Target, a bacterial toxin of the VapC family (type II toxin-antitoxin systems; the sequence may be one domain of it): MSSRLLLDTHVALWWFSANPRLNAESLEEIAQSECWLSAASVWEVAIKFKLGKLPITPTAFLVAANVGGFRLLNITPSHTIATADLPVFHSDPFDRLLLAQAKLEKLTLITADNTLLAYGKNVRCL
Starting binder, a nanobody: QVQLVESGGGSVQAGGSLRLSCAASGSISDFELVAWFRQAPGKGREGVAVIINKPIYADAVKGRFTISQDNAKNTLYLQMNSLKPEDTAMYYCAALDKSSGGARSIGLDDILYWGQGTQVTVSS

Structure prediction before any mutation:
Amino acid sequence: MSSRLLLDTHVALWWFSANPRLNAESLEEIAQSECWLSAASVWEVAIKFKLGKLPITPTAFLVAANVGGFRLLNITPSHTIATADLPVFHSDPFDRLLLAQAKLEKLTLITADNTLLAYGKNVRCL
Amino acid sequence: QVQLVESGGGSVQAGGSLRLSCAASGSISDFELVAWFRQAPGKGREGVAVIINKPIYADAVKGRFTISQDNAKNTLYLQMNSLKPEDTAMYYCAALDKSSGGARSIGLDDILYWGQGTQVTVSS
């Protein structure tokens, strides 16, 4: 059975741009896994694009995810409610929502932020 | 008002090659991205390849298909090699206008400009 991964926003961006921060082992694992991308990541891209911090539009990000074979994960009220149960180790609302979604949907969150490892074994840092 | 017209589809035996073309009525450089999608009978439409900055390919076609564009001719191409029966589908050219990033719809059918499609049939 292949792994079921939820990529955080930065990891997804690195995947689409072939960023060298993704080493060959990580690229192969992602290519062989059932990968998910959250609507929360699309929202984060929209904010950063408007602020001039990312050159890619949220629409292009979504199209790239679709072509790349990513499954899209909507945000539900259960996901947002579950963020209230997370310990206060980390304050970024996008990360907290991704953590809650990964837990409820039984996905492994793939992140470059090692501080998120404190949330549990369903989080892996690159 | 963008028009996209695909051509180059046809029937070919497994292992063969085809080159699809997509002619655009406007300047292809005005698009934020250009892409090829396909739809097999009884299945949903799926992405095949996209160009934003670099080509991105679906896993099923990596190493066999090459997406490219010729800005001078306003044409998008899909070179399809080592064709398999599983590649049988209607192939669609698609594009995203740089001004369409704030669309109110979340469906790809409504966000992208689409061609009419060209049929590719691969016999075993």
């Amino acid at each position: 059975m292949s792994s079921r991964l939820l990529l955080d926003t930065h990891v997804a961006l690195w995947w689409f741009s072939a960023n060298p921060r993704l080493n060959a082992e990580s690229l192969e694992e992602i290519a062989q896994s059932e990968c998910w991308l959250s609507a929360a990541s699309v929202w984060e891209v929209a904010i950063k694009f408007k602020l001039g911090k990312l050159p890619i539009t949220p629409t292009a990000f979504l199209v790239a995810a679709n072509v790349g074979g990513f499954r899209l994960l909507n945000i539900t009220p259960s996901h947002t409610i579950a963020t209230a149960d997370l310990p206060v180790f980390h304050s970024d609302p996008f990360d907290r929502l991704l953590l809650a979604q990964a837990k409820l949907e039984k996905l492994t969150l793939i992140t470059a932020d090692n501080t998120l490892l404190a949330y549990g074994k369903n989080v892996r840092c690159l | 008002q963008v028009q996209l017209v695909e051509s180059g589809g046809g029937s070919v035996q497994a292992g063969g090659s085809l080159r699809l073309s997509c002619a655009a009525s406007g300047s292809i450089s005005d698009f934020e991205l250009v892409a090829w999608f396909r739809q097999a009978p009884g299945k949903g439409r799926e992405g095949v390849a996209v160009i934003i900055n670099k080509p991105i390919y679906a896993d099923a076609v990596k190493g066999r298909f090459t997406i490219s564009q010729d800005n001078a001719k306003n044409t998008l191409y899909l070179q399809m090699n080592s064709l398999k029966p599983e590649d049988t589908a209607m192939y669609y050219c698609a594009a995203l206008d740089k001004s369409s990033g704030g669309a109110r719809s979340i469906g790809l059918d409504d966000i992208l400009y689409w061609g009419q499609g060209t049929q590719v049939t691969v016999s075993s």

Residues are numbered sequentially along each chain as shown, not by an antibody scheme. Structures and outcomes alike were computed, not measured: each effect came from comparing how a prediction model judged the interface before and after a change.

The site was a mostly nonpolar surface of helices and loops. In the starting model, the binder's CDR1 set Glu32 against the target's Thr57 and Ala60, with side-chain hydrogen bonds to Thr57 and its backbone, and Leu33 against Ala60 and Val63. From CDR2, Val50 met target Val67 and Ile56 met Phe16. From CDR3, Leu96 covered Thr59 and Ala60, Leu108 lay on Asn66, Ile111 touched Thr59, and the backbone of Gly101 hydrogen-bonded to Thr59. This design was the first incumbent.

## Variant 1

The mutations were leucine 33 to phenylalanine, isoleucine 52 to leucine and leucine 108 to isoleucine. The modelled interaction got weaker, and the incumbent stayed. Leu33 had rested on the target's Ala60 and Val63, Leu108 on Asn66, while Ile52 only grazed Ala60 and Ala64. The model gave no trustworthy placement for the replacements, so the new contacts are unknown. Phenylalanine may have been too bulky for Leu33's place, but the three changes were not separated.

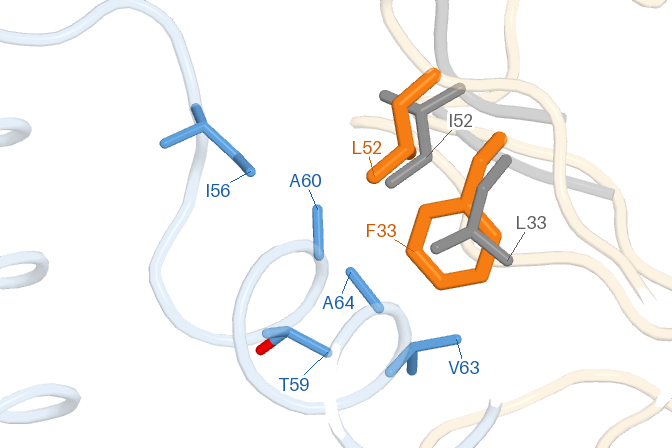
Leucine 33 to phenylalanine and isoleucine 52 to leucine, near target Ala60, Val63 and Ala64; old side chains are gray, new ones orange and target residues blue. Here and below, any dashes link polar atoms that lie close in one sampled model; some don't hold up in repeat predictions, and the text doesn't count them.

## Variant 2

Here leucine 33 to tyrosine was paired with isoleucine 106 to asparagine. The pair was predicted to diminish binding, so the incumbent was kept. Leu33 had covered target Ala60 and Val63; Ile106 had made only slight contact with Leu62. Both mutations added polarity beside nonpolar residues, a plausible cost, though the uncertain pose cannot show which one mattered.

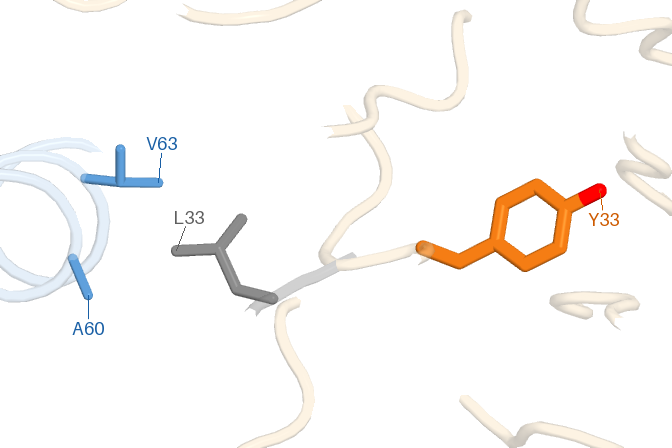
Leucine 33 to tyrosine, laid onto the earlier design's pose, beside target Ala60 and Val63.

## Variant 3

Glutamate 32 to valine came with leucine 33 to valine. Modelled binding weakened, leaving the incumbent in place. Glu32 had hydrogen-bonded through its side chain to the target's Thr57 and to that residue's backbone. Valine's side chain cannot form such bonds, which probably hurt. The shorter side chain at 33 may also have covered less of Ala60 and Val63, but the new arrangement was not resolved with confidence.

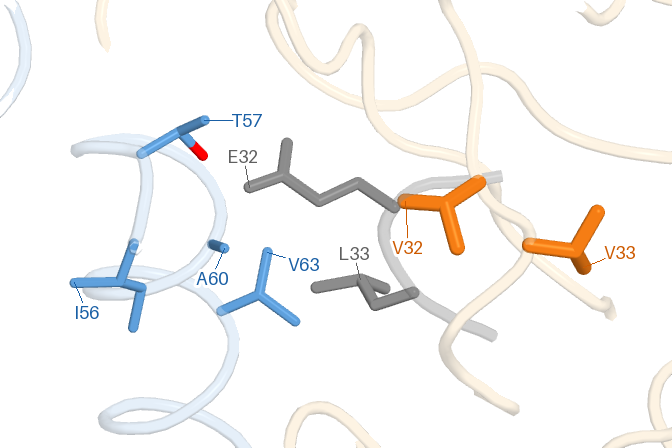
Glutamate 32 to valine and leucine 33 to valine, near target Thr57, Ala60 and Val63.

## Variant 4

Four mutations were combined: leucine 33 to proline, valine 50 to isoleucine, isoleucine 56 to valine and tyrosine 57 to phenylalanine. The variant was predicted to bind less well than the incumbent, which carried on. Before the change, Leu33 lay on target Ala60 and Val63, Val50 on Val67, and Ile56 on Phe16; Tyr57 brushed Val67. Proline restricts the backbone and may have disturbed CDR1, but with no reliable pose the loss cannot be assigned.

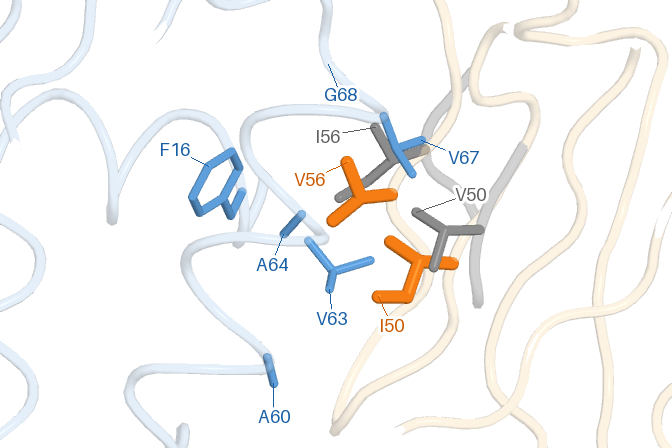
Isoleucine 56 to valine and valine 50 to isoleucine, around target Phe16, Val63 and Val67.

## Variant 5

This variant carried isoleucine 52 to proline, isoleucine 56 to tryptophan, leucine 96 to glutamate and leucine 108 to phenylalanine. The modelled interaction became much weaker, and the incumbent was retained. Leu96 had packed against the target's Thr59 and Ala60, and Ile56 against Phe16. A charged glutamate in place of Leu96 would be poorly suited to Ala60, one likely contributor. The contacts after mutation could not be read, and the other three changes remain possible causes.

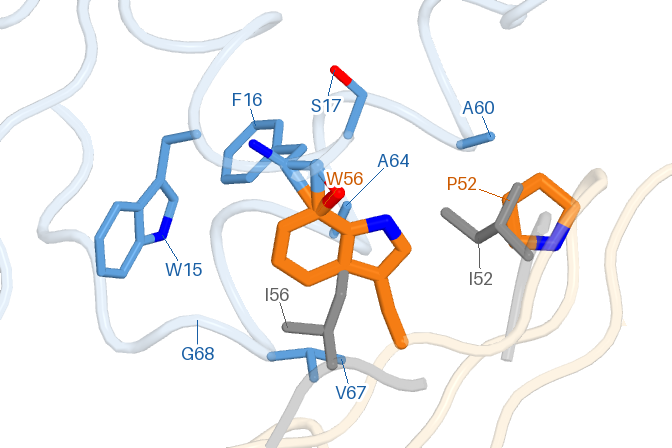
Isoleucine 56 to tryptophan and isoleucine 52 to proline, near target Trp15, Phe16, Ala60 and Val67.

## Variant 6

Alanine 58 to valine, leucine 96 to tryptophan and glycine 101 to glutamine were made together. They were predicted to diminish binding, and the incumbent was unchanged. Ala58 had made a marginal contact with target Val67, Leu96 had covered Thr59 and Ala60, and Gly101 had used its backbone to hydrogen-bond to Thr59. All three replacements were larger, so crowding is a reasonable suspicion, but the model was not sure enough of the new pose to confirm it.

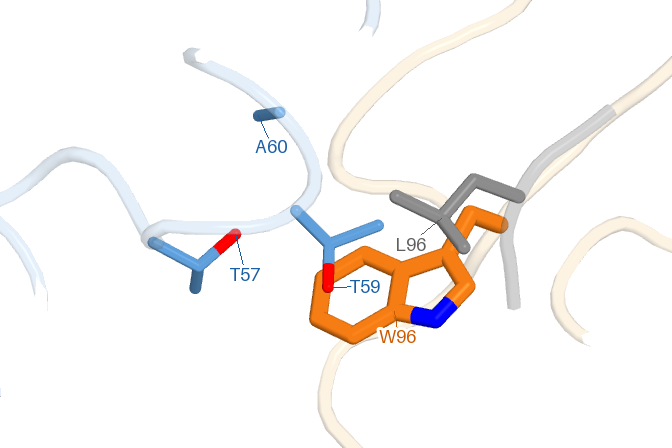
Leucine 96 to tryptophan, beside target Thr57, Thr59 and Ala60.

## Variant 7

Glutamate 32 to histidine was joined by valine 50 to methionine. Binding was modelled as weaker, so the incumbent held its place. Glu32 had bonded to the target's Thr57, and Val50 had packed on Val67. Histidine can hydrogen-bond too, but it lacks glutamate's negative charge and may not have replaced both bonds. Methionine's part is unclear, and the prediction offered no dependable view of either side chain.

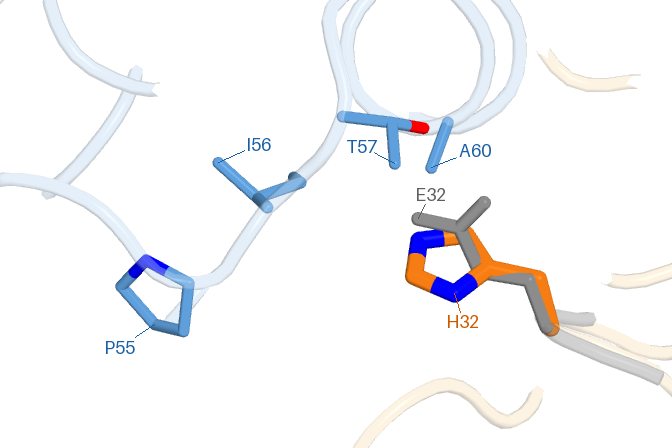
Glutamate 32 to histidine, near target Pro55, Ile56, Thr57 and Ala60.

## Variant 8

The changes were leucine 33 to valine, glycine 101 to asparagine, isoleucine 106 to glutamine and leucine 108 to glutamine. The modelled interaction weakened, and the incumbent stood. Leu33 had met target Ala60 and Val63, Leu108 had met Asn66, and Gly101's backbone had bonded to Thr59. Swapping two nonpolar CDR3 side chains for polar ones may have cost nonpolar contact. Without a firm pose, no single mutation can be blamed.

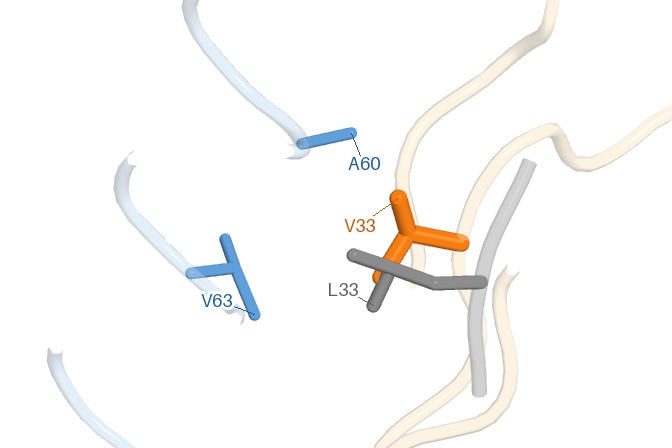
Leucine 33 to valine, beside target Ala60 and Val63.

## Variant 9

Lysine 54 to arginine was tested with glycine 107 to threonine. The pair was predicted to boost binding and became the incumbent. Lys54 had barely reached the target's Ser17. Arg54 instead made side-chain hydrogen bonds to the backbone of Trp15 and Phe16 and packed on Ala18. Arginine's several hydrogen-bonding groups suit such a role, so it probably supplied the gain, even though Leu108 lost its packing on Asn66. Residue 107 had no lasting target contact before or after, but it was not tested alone.

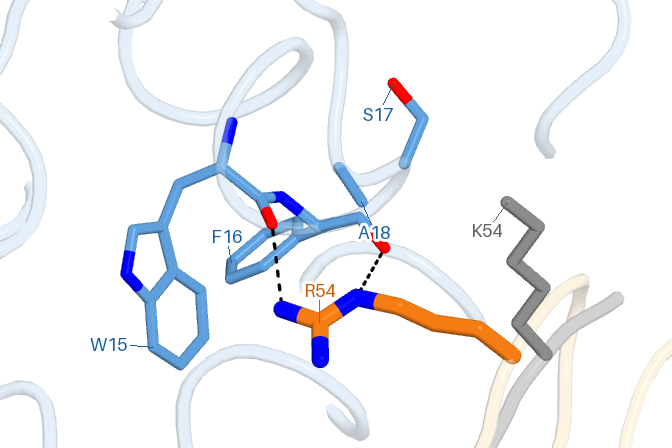
Lysine 54 to arginine, near target Trp15, Phe16, Ser17 and Ala18.

## Variant 10

Glutamate 32 to histidine, arginine 54 to tyrosine and isoleucine 56 to serine were introduced together. Predicted binding fell sharply, and the incumbent remained. At stake were Glu32's bonds to target Thr57, Arg54's bonds to the backbone of Trp15 and Phe16, and Ile56's packing on those same two residues. Serine is small and polar, a poor substitute for isoleucine there. Three contact positions changed at once and the result had no secure pose, so the damage cannot be divided among them.

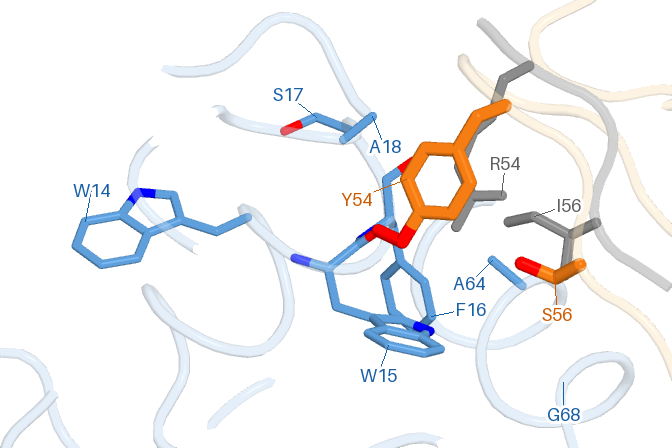
Arginine 54 to tyrosine and isoleucine 56 to serine, around target Trp15, Phe16 and Ala18.

## Variant 11

Isoleucine 56 to phenylalanine accompanied leucine 108 to tyrosine. Modelled binding got weaker, and the incumbent was kept. This time the contacts were legible. Phe56 still packed on the target's Phe16 but lost Trp15, while Tyr108 gained packing on Val63 and Asn66, where Leu108 had only skimmed Val63. The loss at Trp15 may have outweighed the gain in CDR3; contacts alone do not settle it.

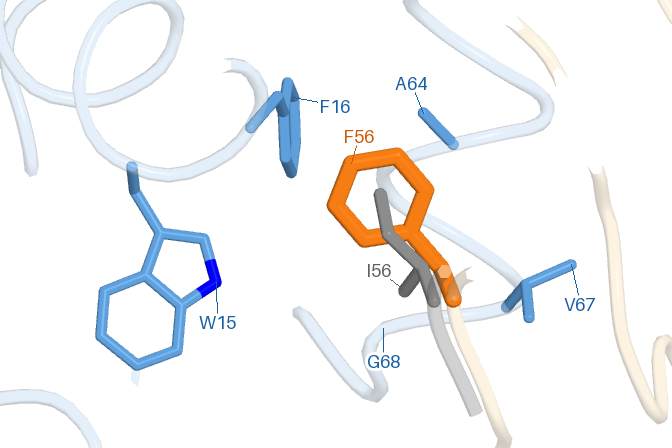
Isoleucine 56 to phenylalanine, near target Trp15, Phe16 and Val67.

## Variant 12

The mutations were glutamate 32 to arginine, leucine 33 to alanine and isoleucine 111 to tyrosine. The modelled interaction was far weaker, so the incumbent stayed. Glu32 had bonded to target Thr57, Leu33 had covered Ala60 and Val63, and Ile111 had packed on Thr59. Arginine reversed the charge at 32 while alanine removed most of the side chain at 33; either could have hurt. The new contacts were too uncertain to tell.

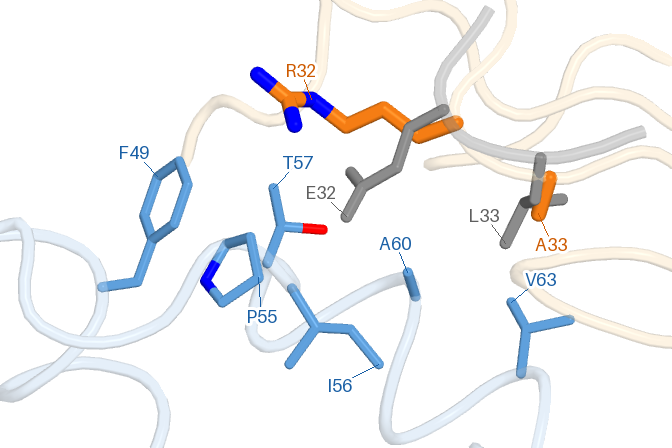
Glutamate 32 to arginine and leucine 33 to alanine, near target Thr57, Ala60 and Val63.

## Variant 13

Leucine 33 to serine was combined with asparagine 53 to aspartate. The combination was predicted to diminish binding and was not carried forward. Ser33 lost the packing on the target's Ala60 and Val63, and Asp53 lost Asn53's light touch on Phe16 and Ser17. Glu32 also gave up its bond to the backbone of Thr57. New packing by Val50 on Val63 and by Leu108 on Asn66 evidently did not compensate, perhaps because small, polar serine left nonpolar surface uncovered.

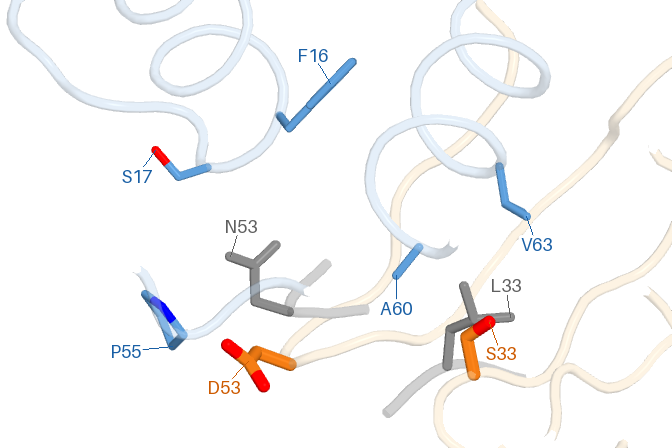
Leucine 33 to serine and asparagine 53 to aspartate, near target Phe16, Ser17, Ala60 and Val63.

## Variant 14

Here isoleucine 52 to leucine, asparagine 53 to phenylalanine and aspartate 109 to glutamate were made together. Predicted binding improved greatly, and this variant became the incumbent. Phe53 packed on the target's Phe16, Ser17 and Ile56, where Asn53 had offered only a faint touch. Leu52 kept Ala60 and added target Ile56. A large aromatic side chain suits this nonpolar neighborhood, so Phe53 may have contributed most, though Leu52 was not tested apart from it. Residue 109 had no steady contact either way.

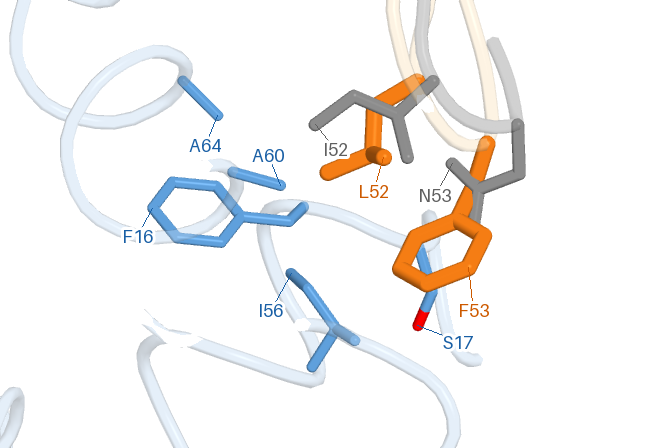
Isoleucine 52 to leucine and asparagine 53 to phenylalanine, near target Phe16, Ser17, Ile56 and Ala60.

## Variant 15

This variant combined glutamate 32 to valine, isoleucine 56 to leucine, alanine 58 to phenylalanine and leucine 96 to serine. The modelled interaction weakened severely, and the incumbent held. The binder's Ile56 had by now packed on target Trp15, Phe16 and Val67, Glu32 still bonded to Thr57, and Leu96 still covered Thr59 and Ala60. Losing the hydrogen-bonding side chain at 32 was probably costly, but the pose was unreliable and the other mutations were not separated from it.

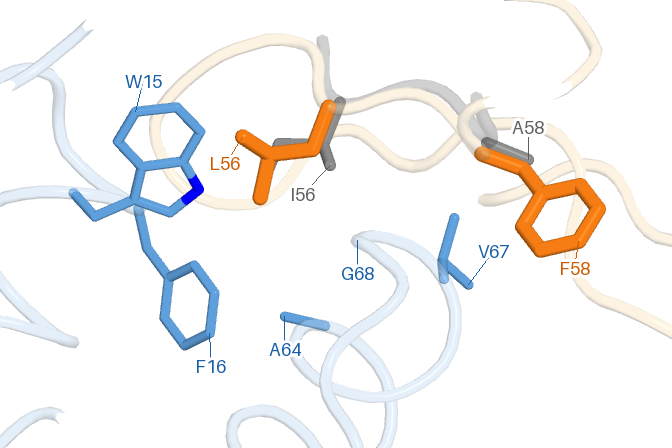
Isoleucine 56 to leucine and alanine 58 to phenylalanine, near target Trp15, Phe16 and Val67.

## Variant 16

Isoleucine 28 to leucine, serine 99 to proline, serine 100 to threonine and leucine 108 to serine were made as a set. The set was predicted to boost binding and replaced the incumbent. Pro99 packed on the target's Phe49 and Thr57, where Ser99 had no steady contact. Proline's nonpolar ring suits a phenylalanine neighbor, a likely source of the gain. Residues 28 and 100 made no steady contact before or after, and Ser108 gave up only a slight touch on Val63.

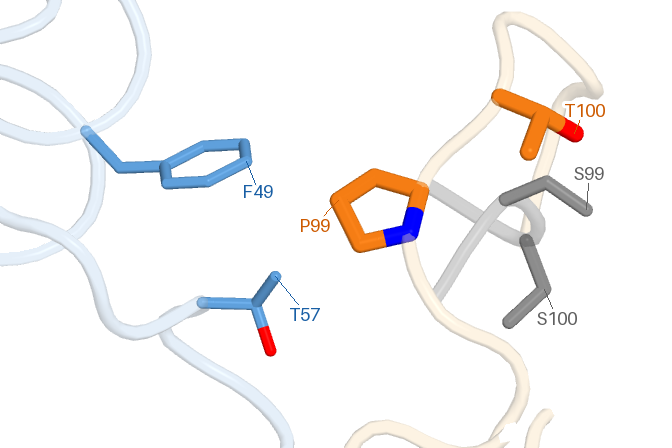
Serine 99 to proline and serine 100 to threonine, near target Phe49 and Thr57.

## The resulting design

The last variant was the best overall, with predicted binding far stronger than the starting design's and a confidently modelled interface.

Final binder: QVQLVESGGGSVQAGGSLRLSCAASGSLSDFELVAWFRQAPGKGREGVAVILFRPIYADAVKGRFTISQDNAKNTLYLQMNSLKPEDTAMYYCAALDKPTGGARSITSEDILYWGQGTQVTVSS

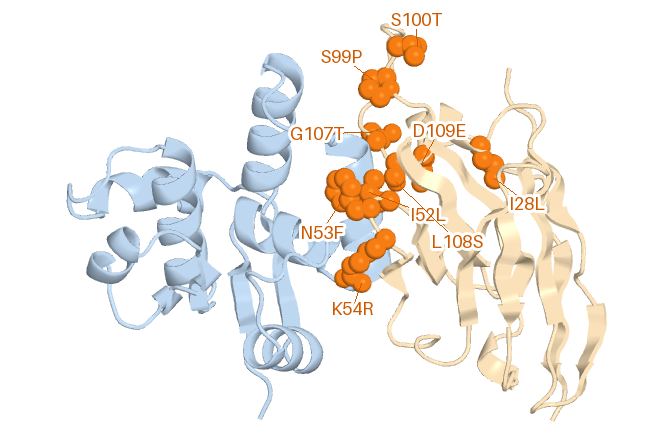
The whole final complex, with the target pale blue, the binder pale orange and the side chains that differ from the start shown as orange spheres.

## What this target wants from a binder

The predictions favor keeping Glu32, whose side chain bonded to the target's Thr57; valine, histidine and arginine all appeared in weaker variants. They also favor leucine at 33 against Ala60 and Val63, isoleucine at 56 against Trp15, Phe16 and Val67, and leucine at 96 against Thr59 and Ala60. Every substitution tried at these positions accompanied a loss, but always alongside other mutations, so the evidence is consistent rather than isolated. Val50, facing Val67, is also best left alone, on thinner evidence.

The gains came with new contacts at the edges of the site: arginine at 54 for the backbone of Trp15 and Phe16, phenylalanine at 53 for Phe16, Ser17 and target Ile56, and proline at 99 for Phe49 and Thr57. Leucine at 52 appeared in both a weaker and a much stronger variant, so its value may depend on its partners. Position 108 seems tolerant, since serine there did not prevent a gain.

What to avoid is polar or charged replacement of the nonpolar contact residues, loss of glutamate at 32, and the assumption that a bigger side chain always helps: phenylalanine accompanied a gain at 53 but losses at 33 and 56.